Interviewer: The target is an acyltransferase from Bacillota, possibly just one domain of it: MRMKKFNTKTGKILYHSSLQLFGNWFLFHLPSRRIRKTVFRLFGGKIGRNSYFFRCCSFEWAARITIGKNCSIGGNCVLDGRGEIVIGDNVNISSFTQFITGSHELNDLNFIDIYKPIYIGNRVWIGTRSLILPGVRIGEGAVVAAGAVVTKDVDPFTVVGGVPAKYIKERSRDINYELLPVLPLH

The starting design is a 69-residue minibinder: MKDEDEGLLYEFISEDIAIYLFADDDYDGYVILIFWKGKLISIFLNPDSVEIYVDTEDGTKSVKIDFNN

Here is the predicted structure of the unmutated complex.
């Protein structure tokens, strides 16, 4: 049963502004992954069973971020959902990875903001300190090597790496695991 | 902003306090978030226990009470 919310325009503005600032600050410092997940959901984010954020992740526009089940989002990741971020099931995202959905039109005289979605397929593995640029689709089972800057789509079951990221080799197409719950580590 | 969120069961917002109740399927329980006086108070209602966390900019304090102890 839901109680009545603030119904005034001023009250709604204070509510949203306070939650946005508070959530970003606290998501960096919240000690429990259970609390971090619940705060993400409070801001409208969607996240499936057995998926968690490690410490010090930040997000923009959580309501446009969807994360499937059995995912692990490593510490110090940045999820800029303004262009929408959709992450599938059984995805492992290592620490310090950034999902950037915003950019600017190169030759626009007014420096117009452009936002494009990022899509991450099931059973993708993204190495530490990777940067995923606006509009990128990473296919099922793909691997992004640590430190890569992904500027273009990544084919399913391939390994890419480098700056800019390029094809390295194939991954076995027999990959069909479910990621098991990781015991709480903080 | 008042979108229907799966698992958000109750919310109360006033000038001084905001309270949110979530279903938490991972633990077969509930999470209560309370924002009050610049603090986040989190209450986990589990089948066999209650946990309370108070998160401030200076650190976190917590207690767990097991129903069967």
């Amino acid at each position: 049963m839901r109680m009545k919310k603030f119904n005034t325009k001023t009250g709604k503005i204070l509510y949203h502004s306070s939650l946005q600032l508070f959530g970003n600050w606290f998501l960096f410092h919240l000690p429990s992954r259970r609390i971090r997940k619940t705060v993400f959901r409070l801001f409208g984010g969607k996240i499936g069973r057995n998926s968690y954020f490690f410490r010090c992740c930040s997000f923009e526009w959580a309501a446009r971020i969807t994360i499937g089940k059995n995912c692990s989002i490593g510490g110090n990741c940045v999820l800029d959902g303004r262009g929408e971020i959709v992450i599938g099931d059984n995805v492992n995202i290592s620490s310090f990875t950034q999902f950037i959905t915003g950019s600017h039109e190169l030759n626009d005289l007014n420096f117009i903001d452009i936002y494009k979605p990022i899509y991450i397929g099931n059973r993708v593995w993204i190495g530490t300190r990777s940067l995923i640029l606006p509009g990128v689709r990473i296919g099922e089972g793909a691997v992004v090597a640590a430190g890569a800057v992904v500027t273009k789509d990544v084919d399913p079951f391939t390994v890419v790496g480098g700056v800019p990221a390029k094809y390295i080799k194939e991954r076995s197409r027999d990959i069909n695991y479910e990621l098991l719950p990781v015991l709480p580590l903080h | 902003m008042k979108d229907e969120d799966e698992g958000l069961l109750y919310e109360f917002i006033s000038e001084d306090i905001a309270i949110y109740l979530f279903a938490d399927d991972d633990y077969d329980g509930y999470v209560i978030l309370i924002f009050w006086k610049g603090k986040l108070i989190s209450i986990f209602l589990n089948p066999d226990s209650v946990e309370i966390y108070v998160d401030t900019e200076d650190g976190t304090k917590s207690v767990k009470i097991d129903f069967n102890n």

Where do they meet?

Designer: The binder lays its strands across a largely helical patch that includes the target's R34, I35, T38, V39, R41 and L42, while its loops reach toward the target's W25, R49 and Y52. No binder here has been made or tested, and all structures and outcomes are computed.

Interviewer: Take Y10F, in the binder's first strand, where the tyrosine only grazes the target's M1 and M3.

Designer: It ranks about the same, so the starting design stays. F10 finds no steady partner, and the hydroxyl seems to contribute little.

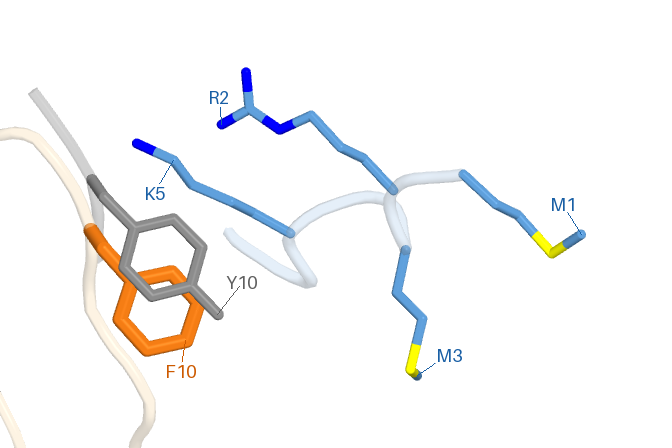
Y10F near the target's M1 and M3, with the old side chain gray, the new one orange and target residues blue. Only one of the repeated predictions is pictured each time, with dashes for its possible hydrogen bonds; the text goes by what most predictions agree on, which may be fewer bonds.

Interviewer: The binder's L33, in the third strand, rests against the target's T38 and V39. What does L33Q do?

Designer: The variant is predicted to bind far worse. No reliable bound arrangement emerges, probably because a polar amide suits this nonpolar spot poorly.

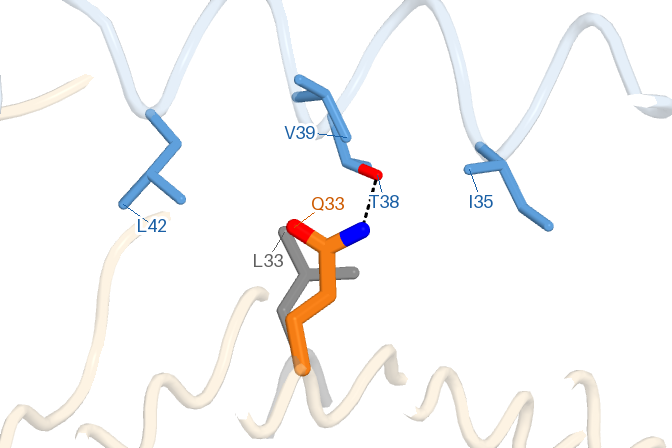
L33Q beside the target's T38 and V39.

Interviewer: And F44D, in the fourth strand? That ring lies against the target's R34 and I35.

Designer: It ranks far lower, again without a trustworthy model of the complex. Aspartate might seem a match for arginine, but it likely cannot replace the nonpolar cover over I35.

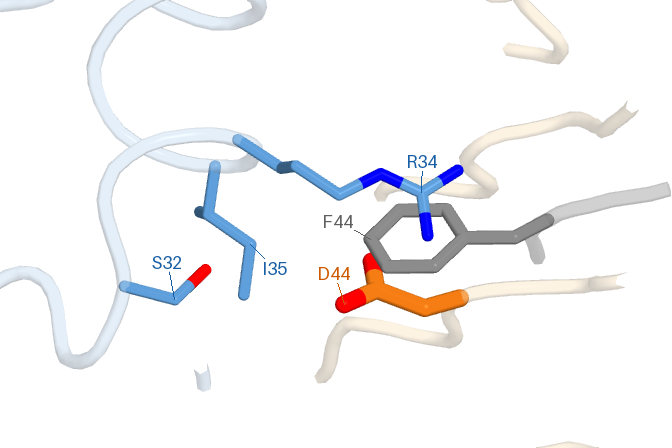
F44D beside the target's R34 and I35.

Interviewer: What about F22L? The binder's F22, in the second strand, spans the target's T38, R41 and L42.

Designer: That edit is predicted to be harmful. Leucine keeps only T38, and the binder moves, losing packing elsewhere. The ring's breadth appears necessary to bridge this surface.

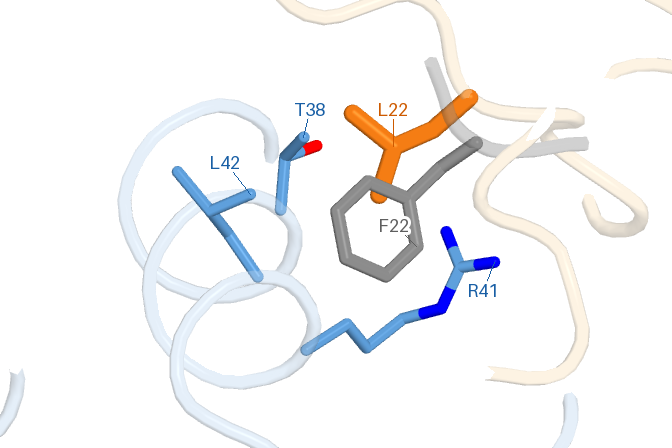
F22L with the target's T38, R41 and L42.

Interviewer: D25E and N46D come together. The binder's loop residue D25 makes a backbone hydrogen bond with the target's R49, and its N46, in the fourth strand, hydrogen-bonds to the target's R34.

Designer: The pair ranks higher and becomes the best design so far. E25 forms a salt bridge with the target's R41, and D46 with R34. Longer reach and added negative charge both plausibly suit these arginines, but neither edit can be credited alone.

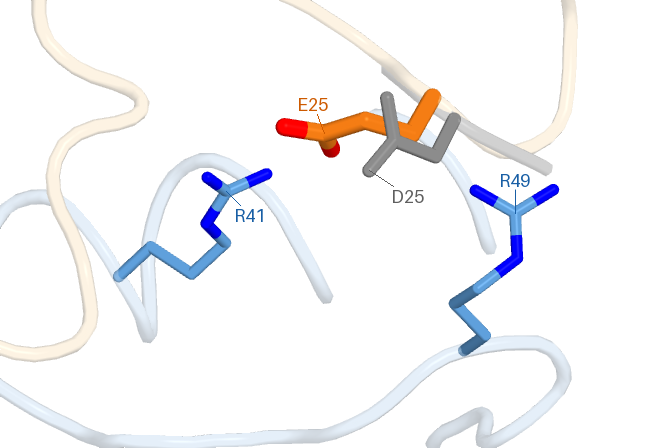
D25E with the target's R41 and R49.

Interviewer: How does Y10F fare on this background, where the tyrosine leans on the target's M3?

Designer: It is predicted to be harmless, with no gain, and is not kept. The M3 contact disappears, which suggests it is worth little.

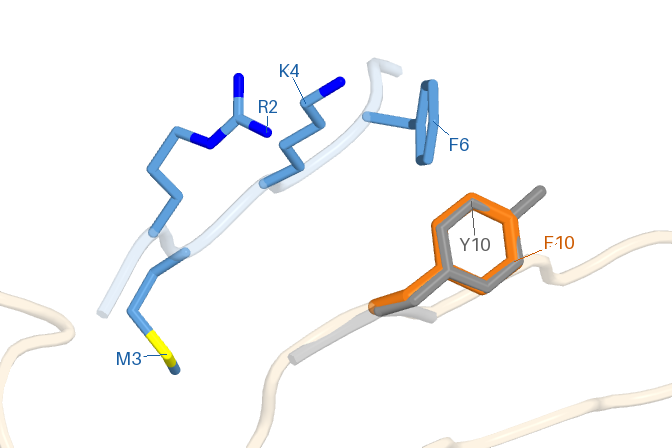
Y10F near the target's M3 and F6.

Interviewer: The binder's small S42, in the fourth strand, touches the target's I35. What happens with S42M?

Designer: Predicted binding is far worse. Methionine still meets I35, but the binder is displaced and its L33 loses the target's V39. There is probably too little room for a long side chain.

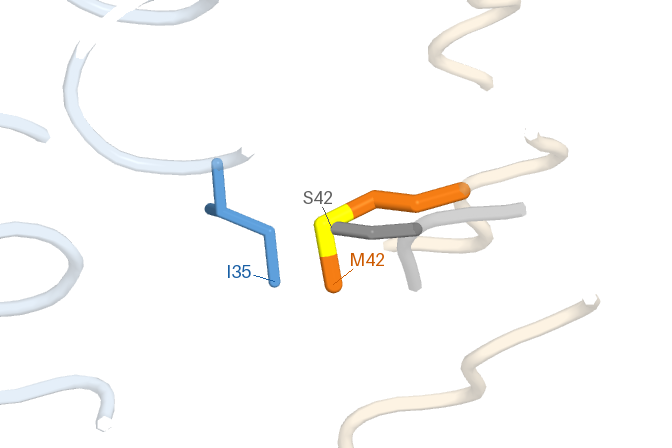
S42M beside the target's I35.

Interviewer: And D55I, in the fifth strand? The aspartate just brushes the target's F26 and L30.

Designer: This variant is predicted to bind better and is carried forward. Isoleucine nestles against the target's F26, L30, P31 and I35, and as the binder resettles, its F35 reaches the target's L19. A hydrophobic side chain likely fits this greasy patch better than a charge.

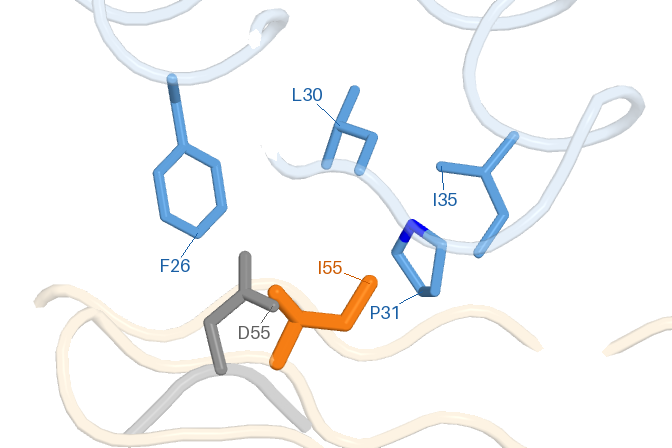
D55I among the target's F26, L30, P31 and I35.

Interviewer: What of L8M, at a binder loop position with no lasting target contact?

Designer: The ranking hardly moves, so leucine stays. Methionine only skims the target's L42, apparently too lightly to matter.

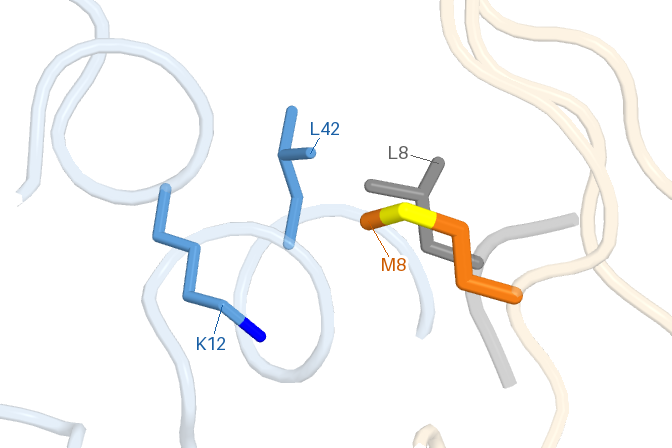
L8M near the target's K12 and L42.

Interviewer: Back at the binder's F44, over the target's R34 and I35, what does F44L do?

Designer: It ranks higher, giving a new best design so far. Leucine keeps both partners and the binder shifts. Its D26 gains a salt bridge with the target's R49, its Y27 meets the target's Y52, and its Y30 makes a backbone hydrogen bond with R34, though some packing elsewhere is lost. Given the aspartate result, this position seems to need nonpolar character, with a smaller side chain perhaps allowing a better fit.

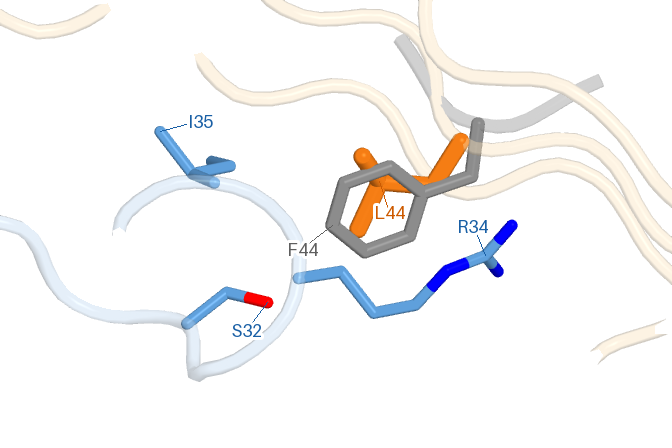
F44L against the target's R34 and I35.

Interviewer: The binder's loop residue D5 has no regular partner on the target. How about D5L?

Designer: It ranks about level and is left behind. Leucine reaches the target's L42, and the binder's E6 engages the target's R41 and I47. But the move costs contacts with the target's R34 and Y52, so gains and losses may cancel.

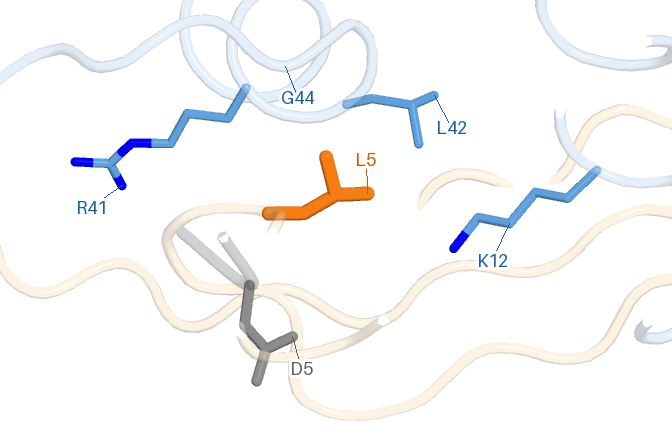
D5L near the target's R41 and L42, with the old binder laid onto the new pose.

Interviewer: And A18G, in the second strand, where the alanine now holds no steady target contact?

Designer: Harmless, by prediction, but no improvement, so alanine remains. Glycine makes no steady contact either, and the methyl group seems dispensable.

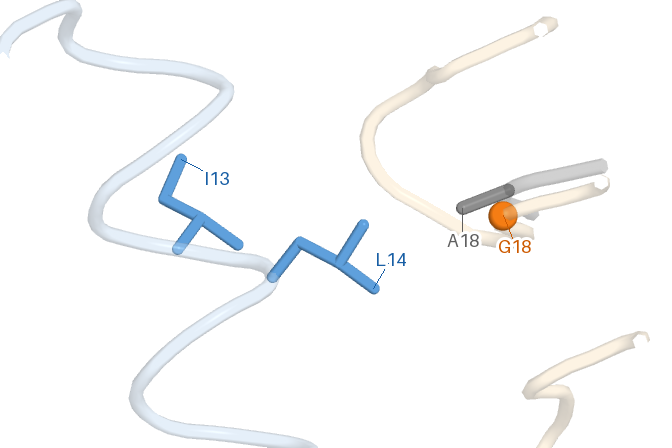
A18G near the target's I13 and L14.

Interviewer: What if the binder's L33, against the target's T38 and V39, takes the edit L33N?

Designer: The variant ranks far lower. Asparagine hydrogen-bonds to T38, but the leucine's packing is gone, and the shifted binder loses backbone hydrogen bonds with the target's R34. The new bond evidently cannot repay the lost nonpolar contact.

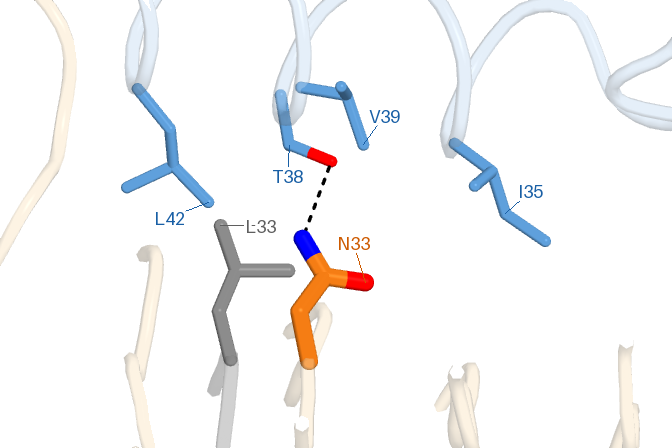
L33N beside the target's T38 and V39.

Interviewer: Consider E6Q, in a binder loop. The glutamate has only slight contact with the target's R41.

Designer: The edit is predicted to be helpful and joins the best design so far. Glutamine lies along the target's R41 and K46, hydrogen-bonding to R41 and the backbone of I47. The binder's I13 and Y20 also gain the target's Y15 and L19, respectively. An amide can both donate and accept hydrogen bonds, which may help. Still, glutamate made similar contacts in the D5L variant without a gain, so the explanation is uncertain.

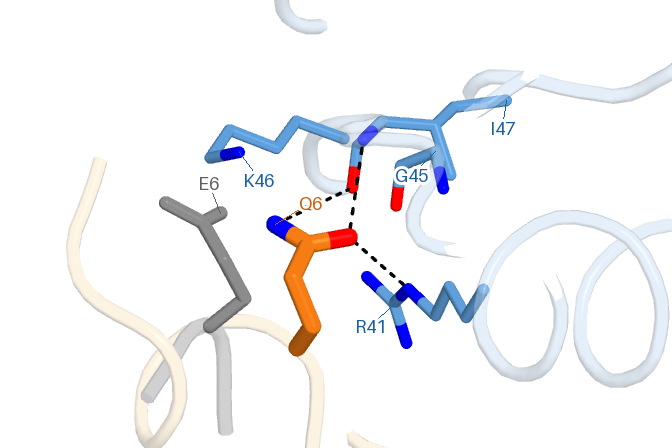
E6Q with the target's R41, K46 and I47.

Interviewer: The binder's D46 has its salt bridge with the target's R34. What does D46W bring?

Designer: It is predicted to bind worse. Tryptophan lies against R34 without pairing its charge, and the binder slips away from the target's Y15 and L19. Lost charge and added bulk could both be responsible.

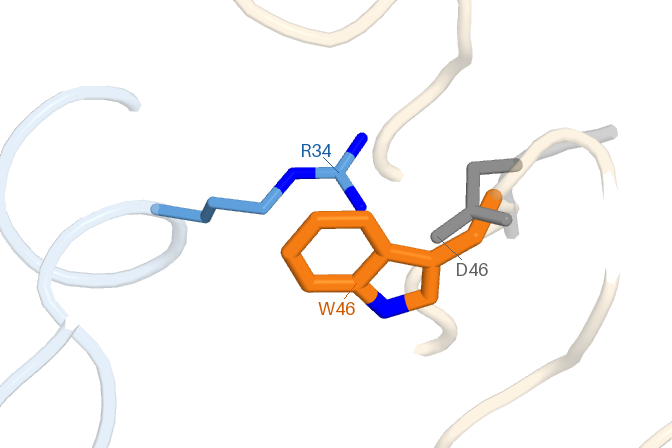
D46W beside the target's R34.

Interviewer: And L33S, replacing the binder's leucine at the target's T38 and V39?

Designer: Strongly harmful, according to the prediction. Serine scarcely reaches T38, and packing with the target's Y15, L19 and Y52 goes too. Polar replacements of different lengths all rank far lower, pointing to a need for hydrophobic bulk.

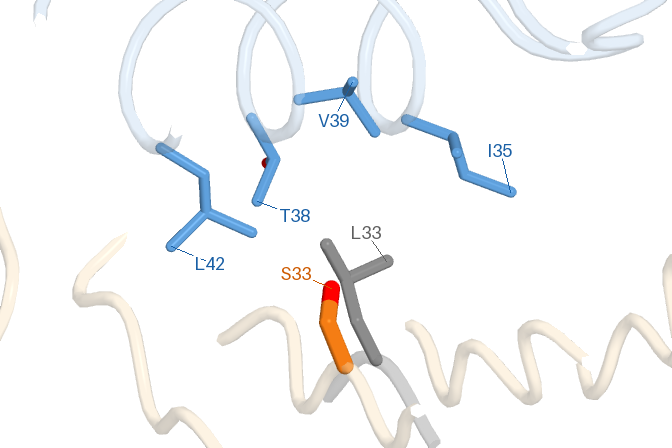
L33S beside the target's T38 and V39.

Interviewer: What about L45A, in the fourth strand? The binder's L45 hydrogen-bonds through its backbone to the target's R34.

Designer: Predicted binding is essentially unchanged, and leucine stays. Alanine keeps the bond, presumably because it does not depend on the side chain.

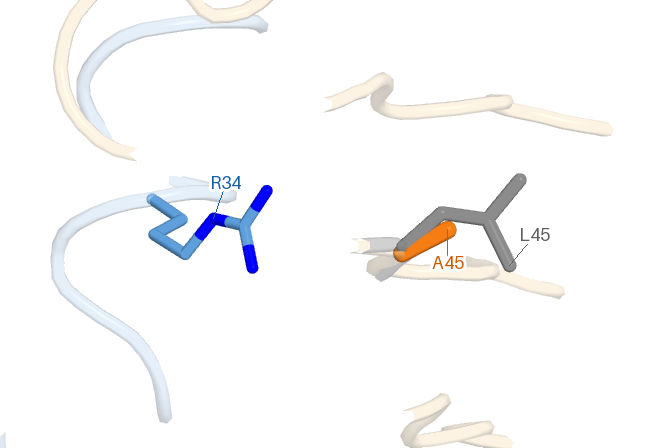
L45A near the target's R34.

Interviewer: And Y10F now, when the binder's tyrosine has no consistent target contact?

Designer: It ranks about the same and is not adopted. Phenylalanine merely grazes the target's M3, so either ring seems acceptable at this edge.

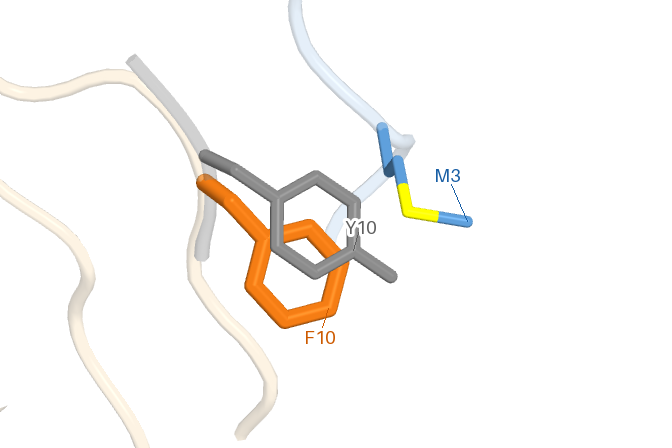
Y10F near the target's M3.

Interviewer: Which design is best overall?

Designer: The one carrying E6Q, D25E, F44L, N46D and D55I. It ranks far higher than the start, with a confidently predicted interface: MKDEDQGLLYEFISEDIAIYLFADEDYDGYVILIFWKGKLISILLDPDSVEIYVITEDGTKSVKIDFNN

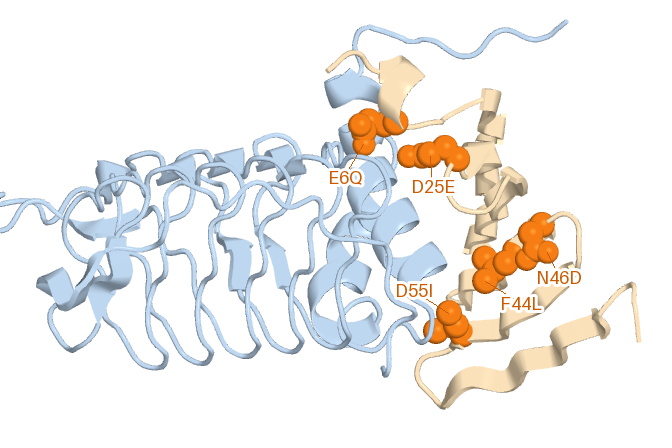
The final complex, with the target pale blue, the binder pale orange and side chains that differ from the start as orange spheres.

Interviewer: So what does this target want from a binder?

Designer: The predictions favor a closely fitted hydrophobic center. That means the binder's L33 on the target's T38 and V39, its aromatic F22 across T38, R41 and L42, and its L44 over R34 and I35. The binder's I55 extends this onto the target's F26, L30 and P31, while binder position 42 does better small.

Around that center, they favor acidic and polar partners for the target's basic residues. The binder's D24 and D46 pair with R34, its E25 with R41, and its D26 with K37 and R49, though D24 and D26 are never varied. The binder's Q6 adds hydrogen bonds at R41 and I47. The edits at binder positions 5, 8, 10, 18 and 45 make little difference.

The predictions argue against polar side chains at binder position 33, aspartate at 44, shrinking F22 to leucine, and bulky replacements at 42 or 46.